Minibinder designs against a PIN domain protein

The target was a predicted nucleic acid-binding protein from Bacteroidota that contains a PIN domain.

Target sequence: MTLFIDSDILLDAVLMRDPYHDFALRTLSLVDREDHSLCISAHSLLNVYYFTRKIAGKPAATKSVNLLESRLLVLPTTAEAIRTAITTAFTDVEDAVQYTIALANHCDIIITRNLKDYKYSQLPVMTAEQYLKTH

Starting binder sequence: SKEEEQEEKDLKELKRDMKEINKVKKEYDEVLEEYEKSGGGGDEELEEKLQELKEEIYDEFADYLKKLFEFIKKKRENEKQ

Folding the sequences together gives this model.
């Protein structure tokens, strides 16, 4: 099973954001299972850097990015993915780019905080809680 | 089970650690605002306090990250014996 983890789920886990952090962190822990692959977009690492830098400075942000990159499968954010994303019906361009990357790299499911954000997705979309309770 | 109990304990510790980090960050922001209202340069007590809080935040965040990523990787080591 190949899960695409959106930026909000990643931030929820790293920053322990209420009320989402518990299921988000448990979802990331699936990375150690043989039957799971967990993917993020490369630009999600920039989101982690930005938010962790604001809290704890550049050395902490660098450490956060290095640790995530060493554990997760990082999918490239290509110019082609961005060009394709801006042609979709998605309202938020970042969500559109994440969806396009997940689709292009054959991810099975998108894990997100809010299903409505991905209402035009052709891929299955689940919250972290929904995935963990059914899998 | 024992694994579920330990996992819950680890999650509670991570939550507590992040709450403490945010508390120190809030204190840092408050001292920074005071420093900026005083005109910034020349208030050595506030400059020293800012540096102390910044170092405390970094140290606490680094320890938090270590625990967080130990939580994430724990199951893989148990399976790989």
């Amino acid at each position: 099973m190949t899960l695409f983890i959106d930026s909000d789920i990643l931030l929820d886990a790293v920053l322990m954001r209420d009320p989402y952090h518990d299921f988000a962190l448990r979802t990331l822990s699936l990375v150690d299972r043989e039957d799971h692959s967990l993917c993020i977009s490369a630009h999600s690492l920039l989101n982690v850097y930005y938010f962790t830098r604001k809290i704890a400075g550049k050395p902490a942000a660098t450490k956060s990015v290095n640790l995530l990159e060493s554990r997760l499968l990082v999918l490239p954010t290509t110019a082609e993915a961005i060009r394709t994303a801006i042609t979709t019906a998605f309202t938020d361009v970042e969500d559109a780019v994440q969806y396009t990357i997940a689709l292009a790299n054959h991810c099975d499911i998108i894990i997100t905080r809010n299903l409505k954000d991905y209402k035009y997705s052709q891929l299955p979309v689940m919250t972290a809680e929904q995935y963990l309770k059914t899998h | 089970s024992k694994e579920e109990e330990q996992e819950e304990k680890d999650l509670k510790e991570l939550k507590r650690d992040m709450k403490e980090i945010n508390k120190v960050k809030k204190e840092y922001d408050e001292v920074l605002e005071e420093y900026e209202k005083s005109g910034g340069g020349g208030d050595e007590e506030l400059e020293e306090k800012l540096q102390e809080l910044k170092e405390e935040i970094y140290d606490e965040f680094a320890d938090y990250l270590k625990k967080l990523f130990e939580f994430i990787k724990k199951k893989r080591e148990n399976e790989k014996q």

All structures and outcomes described here were computed, and none was measured in an experiment.

Design 1. Lys66→Asp/Lys75→Leu changed the starting binder's second helix, where Lys66 had no stable contact and Lys75 only grazed target Asp32. Predicted affinity was much higher, and this became the running best. Asp66 formed a salt bridge with target Lys63, while Leu75 settled against target Leu25, Arg26 and Ser29. Binder Leu11 and Leu68 also gained contacts. Charge pairing and nonpolar burial probably helped, though their shares were not separated.

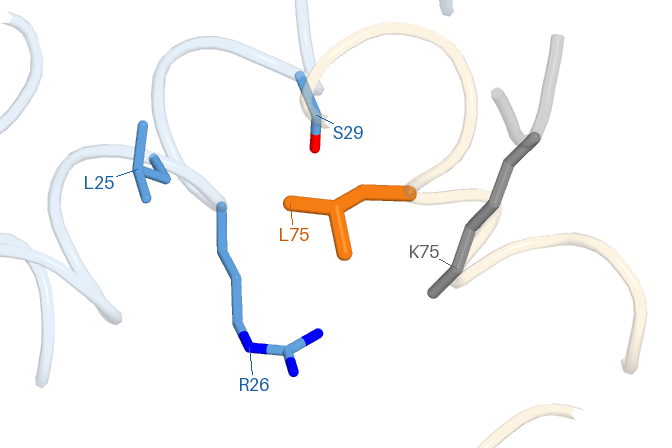
Lys75→Leu beside target Leu25, Arg26 and Ser29, binders superimposed, with the old side chain gray, the new one orange and target residues blue. These views use one predicted model apiece and draw its polar contacts as dashes; the text counts only contacts that most of the models share.

Design 2. Tyr58→Gln/Asp66→Glu/Ile72→Leu replaced a ring lying on target Pro59 and Ala60, the partner of target Lys63, and a side chain resting on target Leu25, Leu28 and Ser29. Predicted affinity fell far below the running best. Gln58 and Glu66 only brushed the target, and Leu72 missed target Leu28. Losing the salt bridge along with nonpolar contact was a plausible cause.

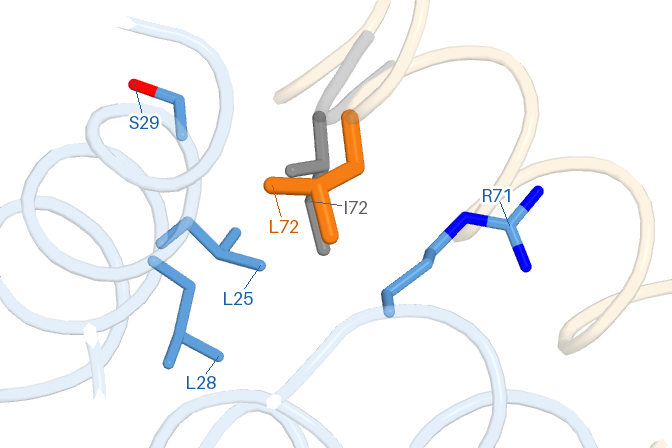
Ile72→Leu with target Leu25, Leu28, Ser29 and Arg71.

Design 3. Tyr58→Asn/Ile72→Leu revisited the contacts with target Pro59 and Ala60 and with target Leu25, Leu28 and Ser29. Predicted affinity was lower. Asn58 touched target Pro59 and hydrogen-bonded to the Ala60 backbone, but Leu72 kept only target Leu25, which binder Leu75 no longer reached. The new bond apparently did not offset the poorer fit.

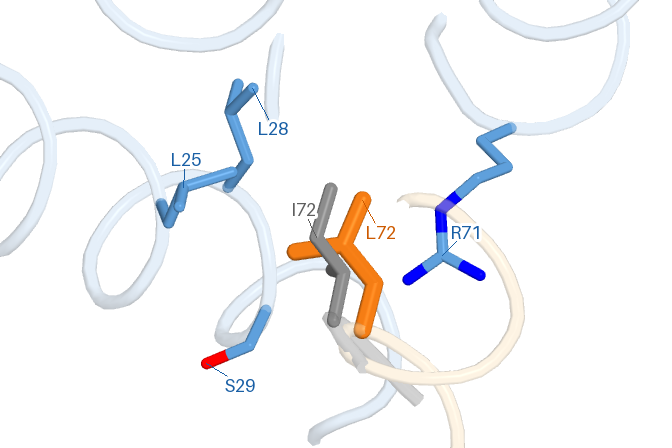
Ile72→Leu near target Leu25, Leu28, Ser29 and Arg71.

Design 4. Leu65→His/Leu68→Ile/Ile72→Asp altered three successive turns of the second helix. Leu65 had touched target Lys63, Ser64 and Leu67; Leu68, target Val14 and Leu25; and Ile72, target Leu25, Leu28 and Ser29. Predicted affinity dropped sharply. The binder took another pose, with His65 at target Thr77, Ile68 at target Ala42 and Leu46, and Asp72 near the like-charged target Glu69. Polar groups probably suited the original, largely nonpolar site poorly.

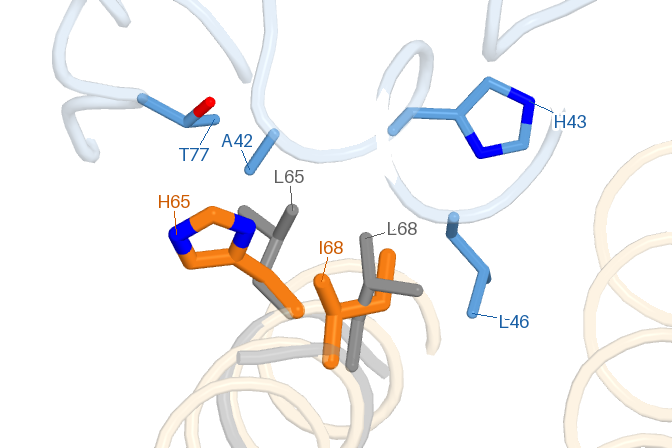
Leu65→His/Leu68→Ile, binders superimposed, with target Ala42, His43, Leu46 and Thr77.

Design 5. In Leu68→Trp/Phe69→Met, the old leucine had met target Val14 and Leu25, and the phenylalanine target Leu67, Leu68 and Arg71. The result was a much lower predicted affinity. Trp68 reached more of the target and hydrogen-bonded to its Ala13 backbone, while Met69 lost target Leu68. Binder Phe61 and Leu75 also shed contacts, suggesting that the bulky indole disturbed the surrounding fit.

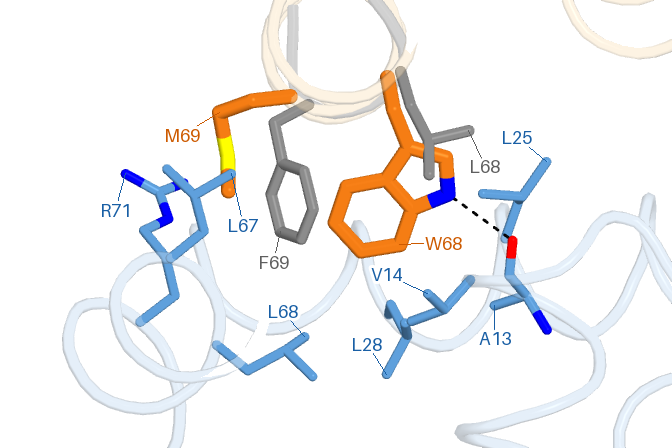
Leu68→Trp/Phe69→Met with target Ala13, Val14, Leu25, Leu28, Leu67, Leu68 and Arg71.

Design 6. Leu14→Arg/Lys25→Arg/Leu68→Lys changed both helices. Leu14 had touched target Met16; Lys25, target Ile55 and the Lys54 backbone; and Leu68, target Val14 and Leu25. Predicted affinity was far lower, and no reliable binding arrangement emerged. The two leucine replacements were the likelier cause, since burying charges against nonpolar side chains is costly.

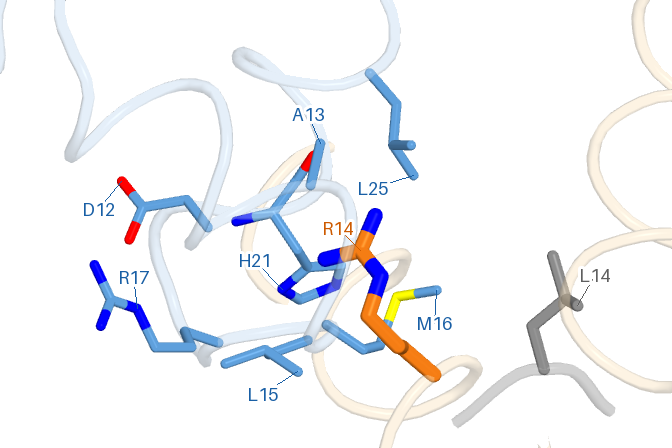
Leu14→Arg, overlaid on the earlier pose, near target Leu15, Met16, Arg17 and His21.

Design 7. Ile72→His/Gln81→Leu replaced the residue lying on target Leu25, Leu28 and Ser29 and a terminal residue with no lasting contact. A large fall in predicted affinity followed. The binder shifted, bringing His72 to target Leu45, while Leu81 remained free. The polar ring probably fitted the original leucine patch badly.

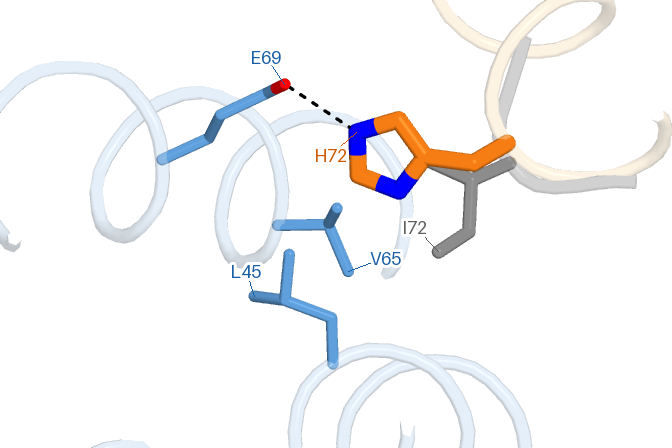
Ile72→His, binders superimposed, with target Leu45, Val65 and Glu69.

Design 8. Glu7→Met/Tyr64→Ile/Glu77→Lys involved a salt bridge to target Arg26, a tyrosine that touched target Met16 and hydrogen-bonded to the Val14 backbone, and a glutamate without steady contact. Predicted affinity was much lower, and the binder could not be placed with confidence. Neither Met7 nor Ile64 could supply the old polar interactions, which may have helped position the helices.

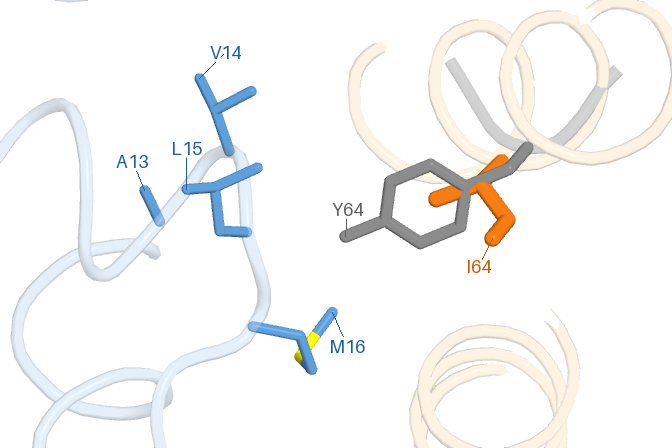
Tyr64→Ile, overlaid on the earlier pose, with target Ala13, Val14, Leu15 and Met16.

Design 9. Lys25→Arg/Ile57→Val/Glu77→Asp changed Lys25, which met target Lys54 and Ile55; Ile57, which touched target Ala56; and the unengaged Glu77. Predicted affinity was about the same, and the running best stayed. Arg25 preserved the lysine's contacts, Val57 touched target Ile55 and Ala56, and Asp77 remained free. Keeping similar chemistry at these positions appeared to cost little.

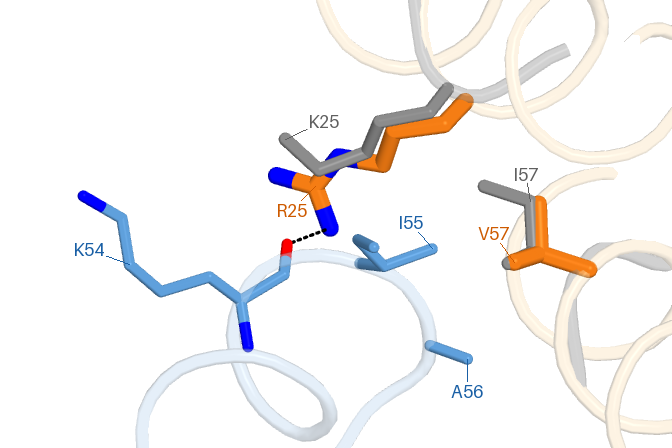
Lys25→Arg/Ile57→Val with target Lys54, Ile55 and Ala56.

Design 10. Lys15→Ser/Leu65→Met/Leu75→Val replaced three contacting residues. Lys15 had touched target Met16 and His21 and paired with Asp18; Leu65 had met target Lys63, Ser64 and Leu67; and Leu75, target Leu25, Arg26 and Ser29. Predicted affinity fell steeply, with no dependable pose. Serine and valine may have been too short for their partners, but no single cause could be assigned.

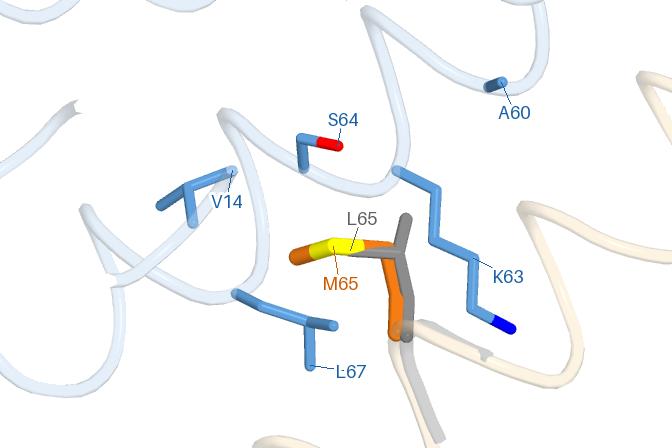
Leu65→Met with target Val14, Ala60, Lys63, Ser64 and Leu67.

Design 11. In Leu68→Ile/Phe71→Val/Gln81→Met, both Leu68 and Phe71 had leaned on target Leu25, Leu68 had also reached target Val14, and Gln81 had been free. Predicted affinity came out much lower. Ile68 kept only target Leu25, and Val71 and Met81 made no stable contact. Despite small gains elsewhere, binder Leu11 and Lys15 lost target Met16, so the β-branched replacements may have changed how both helices sat.

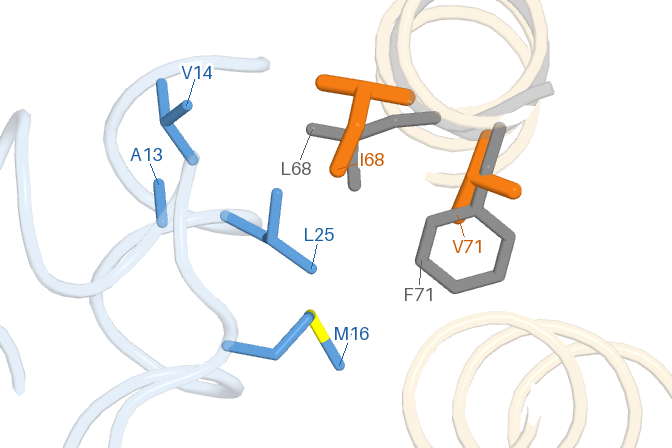
Leu68→Ile/Phe71→Val with target Ala13, Val14, Met16 and Leu25.

Design 12. Asn22→Asp/Tyr58→His/Phe61→Trp changed a residue skimming target Ile55, the ring on target Pro59 and Ala60, and a ring nestled among target Leu15, Thr52, Ile55, Ala56 and Ala60. Predicted affinity was lower. Asp22 lost its faint contact, His58 kept the tyrosine's partners, and Trp61 added target Val14 and a hydrogen bond to target Ser64. These contacts did not explain the decline.

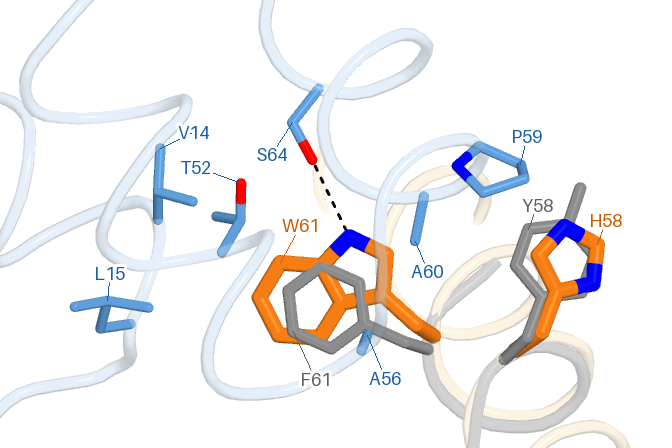
Tyr58→His/Phe61→Trp with target Val14, Leu15, Thr52, Ala56, Pro59, Ala60 and Ser64.

Design 13. Leu11→Tyr/Ile57→Met/Tyr64→Val replaced Leu11 at target Met16, His21 and Asp22, Ile57 at target Ala56, and Tyr64 at target Val14 and Met16. The predicted affinity was far below the running best. In a different pose, Tyr11 met target Leu46, Asn47 and Tyr50, Met57 met target Ile86, and Val64 had no steady partner. As in design 8, losing the tyrosine's backbone hydrogen bond may have contributed.

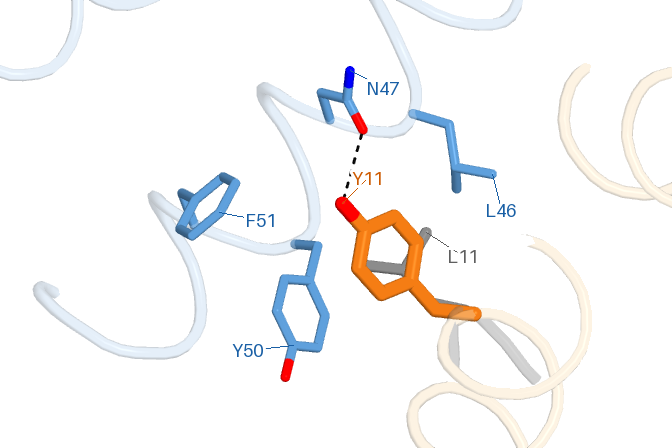
Leu11→Tyr, binders superimposed, with target Leu46, Asn47, Tyr50 and Phe51.

Design 14. Phe61→Tyr/Leu68→Tyr changed the ring among target Leu15, Thr52, Ile55, Ala56 and Ala60 and the leucine on target Val14 and Leu25. Predicted affinity was much lower. The binder relocated, placing Tyr61 on target Ile82, Val93 and Val97, and Tyr68 on target Ala42 and Leu46. The added bulk and hydroxyls were probably hard to accommodate at the original site.

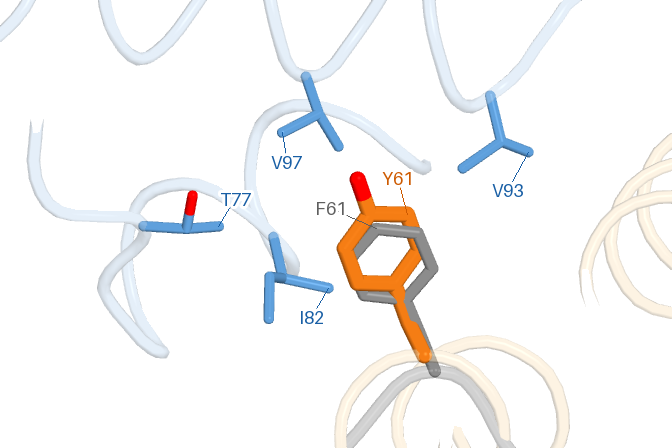
Phe61→Tyr, binders superimposed, with target Thr77, Ile82, Val93 and Val97.

Design 15. In Tyr58→Ala/Ala62→Met/Arg76→Ala, Tyr58 had covered target Pro59 and Ala60, Ala62 had just reached target Lys63, and Arg76 had no steady contact in the running best. Predicted affinity was higher, making this the new running best. Ala58 only grazed target Ala56, but Met62 lay across target Pro59, Ala60 and Lys63, with a backbone hydrogen bond to Lys63. Ala76 met target Ser29 and Asp32. Methionine seemed to take over the tyrosine's role from one helical turn away, though no replacement was tested alone.

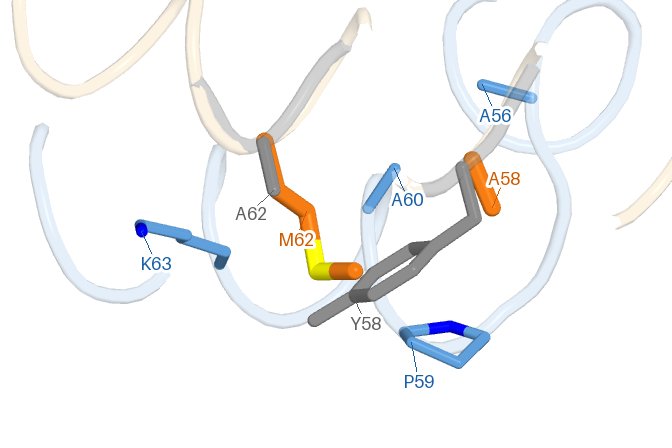
Tyr58→Ala/Ala62→Met with target Ala56, Pro59, Ala60 and Lys63.

Design 16. Glu8→Ala/Leu68→Ile/Ile72→Leu changed the unengaged Glu8, Leu68 on target Val14 and Leu25, and Ile72 on target Leu25, Leu28 and Ser29. Predicted affinity fell below the new running best. Ala8 stayed free and Leu72 kept the same partners, but Ile68 lost target Val14 and binder Ala76 lost target Ser29. Side-chain branching probably mattered here, since size and polarity at 68 and 72 were unchanged.

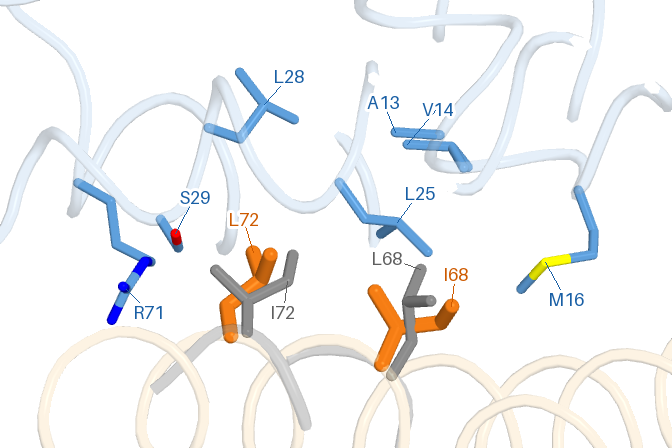
Leu68→Ile/Ile72→Leu with target Val14, Leu25, Leu28 and Ser29.

Design 17. Phe69→Glu/Phe71→His replaced one ring on target Leu67, Leu68 and Arg71 and another on target Leu25. Predicted affinity was essentially unchanged, and the running best stayed. Glu69 kept only target Leu67, and His71 scarcely reached target Leu25. Binder Tyr64 gained contact while Met62, Leu68 and Leu75 lost some. The two phenylalanines therefore seemed less important than their contacts had suggested.

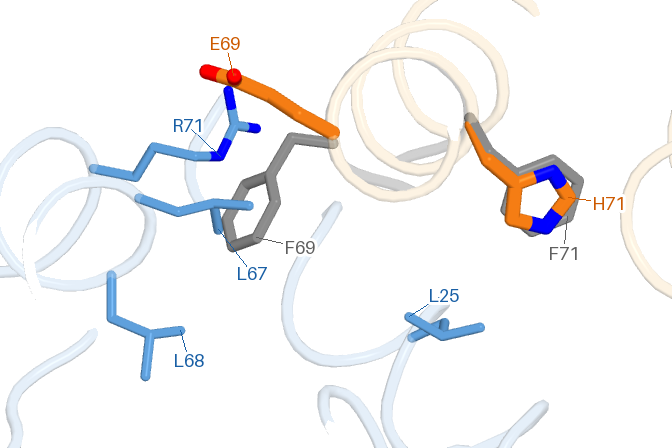
Phe69→Glu/Phe71→His with target Leu25, Leu67, Leu68 and Arg71.

The overall best was design 15, carrying Tyr58→Ala/Ala62→Met/Lys66→Asp/Lys75→Leu/Arg76→Ala. Its interface was modelled with confidence, and its predicted affinity was much higher than the starting binder's.

Final binder sequence: SKEEEQEEKDLKELKRDMKEINKVKKEYDEVLEEYEKSGGGGDEELEEKLQELKEEIADEFMDYLDKLFEFIKKLAENEKQ

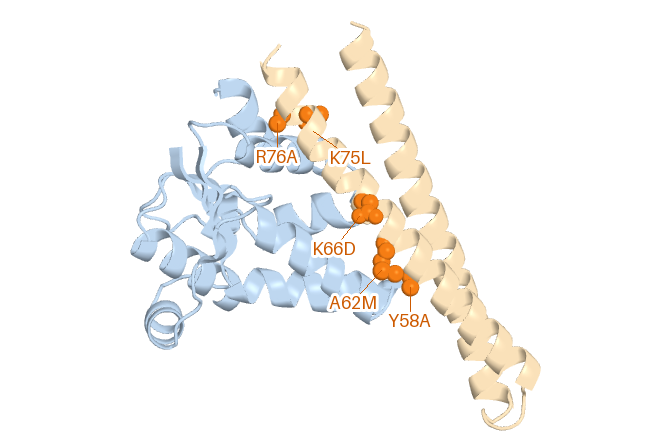
The final complex, with the target pale blue, the binder pale orange and side chains that differ from the start as orange spheres.

The predictions favored a closely fitted nonpolar face on the second helix: Phe61 by target Leu15 and Ile55, Met62 over target Pro59 and Ala60, Leu65 by target Lys63 and Ser64, and Leu68, Ile72 and Leu75 around target Leu25. Small alanines at binder positions 58 and 76 accompanied Met62. On the first helix, Leu11, Leu14, Lys15 and Met18 covered target Met16. The favored polar contacts joined binder Asp66 to target Lys63, binder Glu7 to target Arg26, and binder Tyr64 to the target Val14 backbone.

Binder positions 25, 57 and 77 tolerated conservative replacements, and 69 and 71 tolerated a polar pair. The predictions argued against charged or polar groups in the central nonpolar face, larger rings at 61 or 68, and removal of Tyr64. Every design that replaced binder Leu68 or Ile72, even with an isomer, had lower predicted affinity, although these replacements always came with others.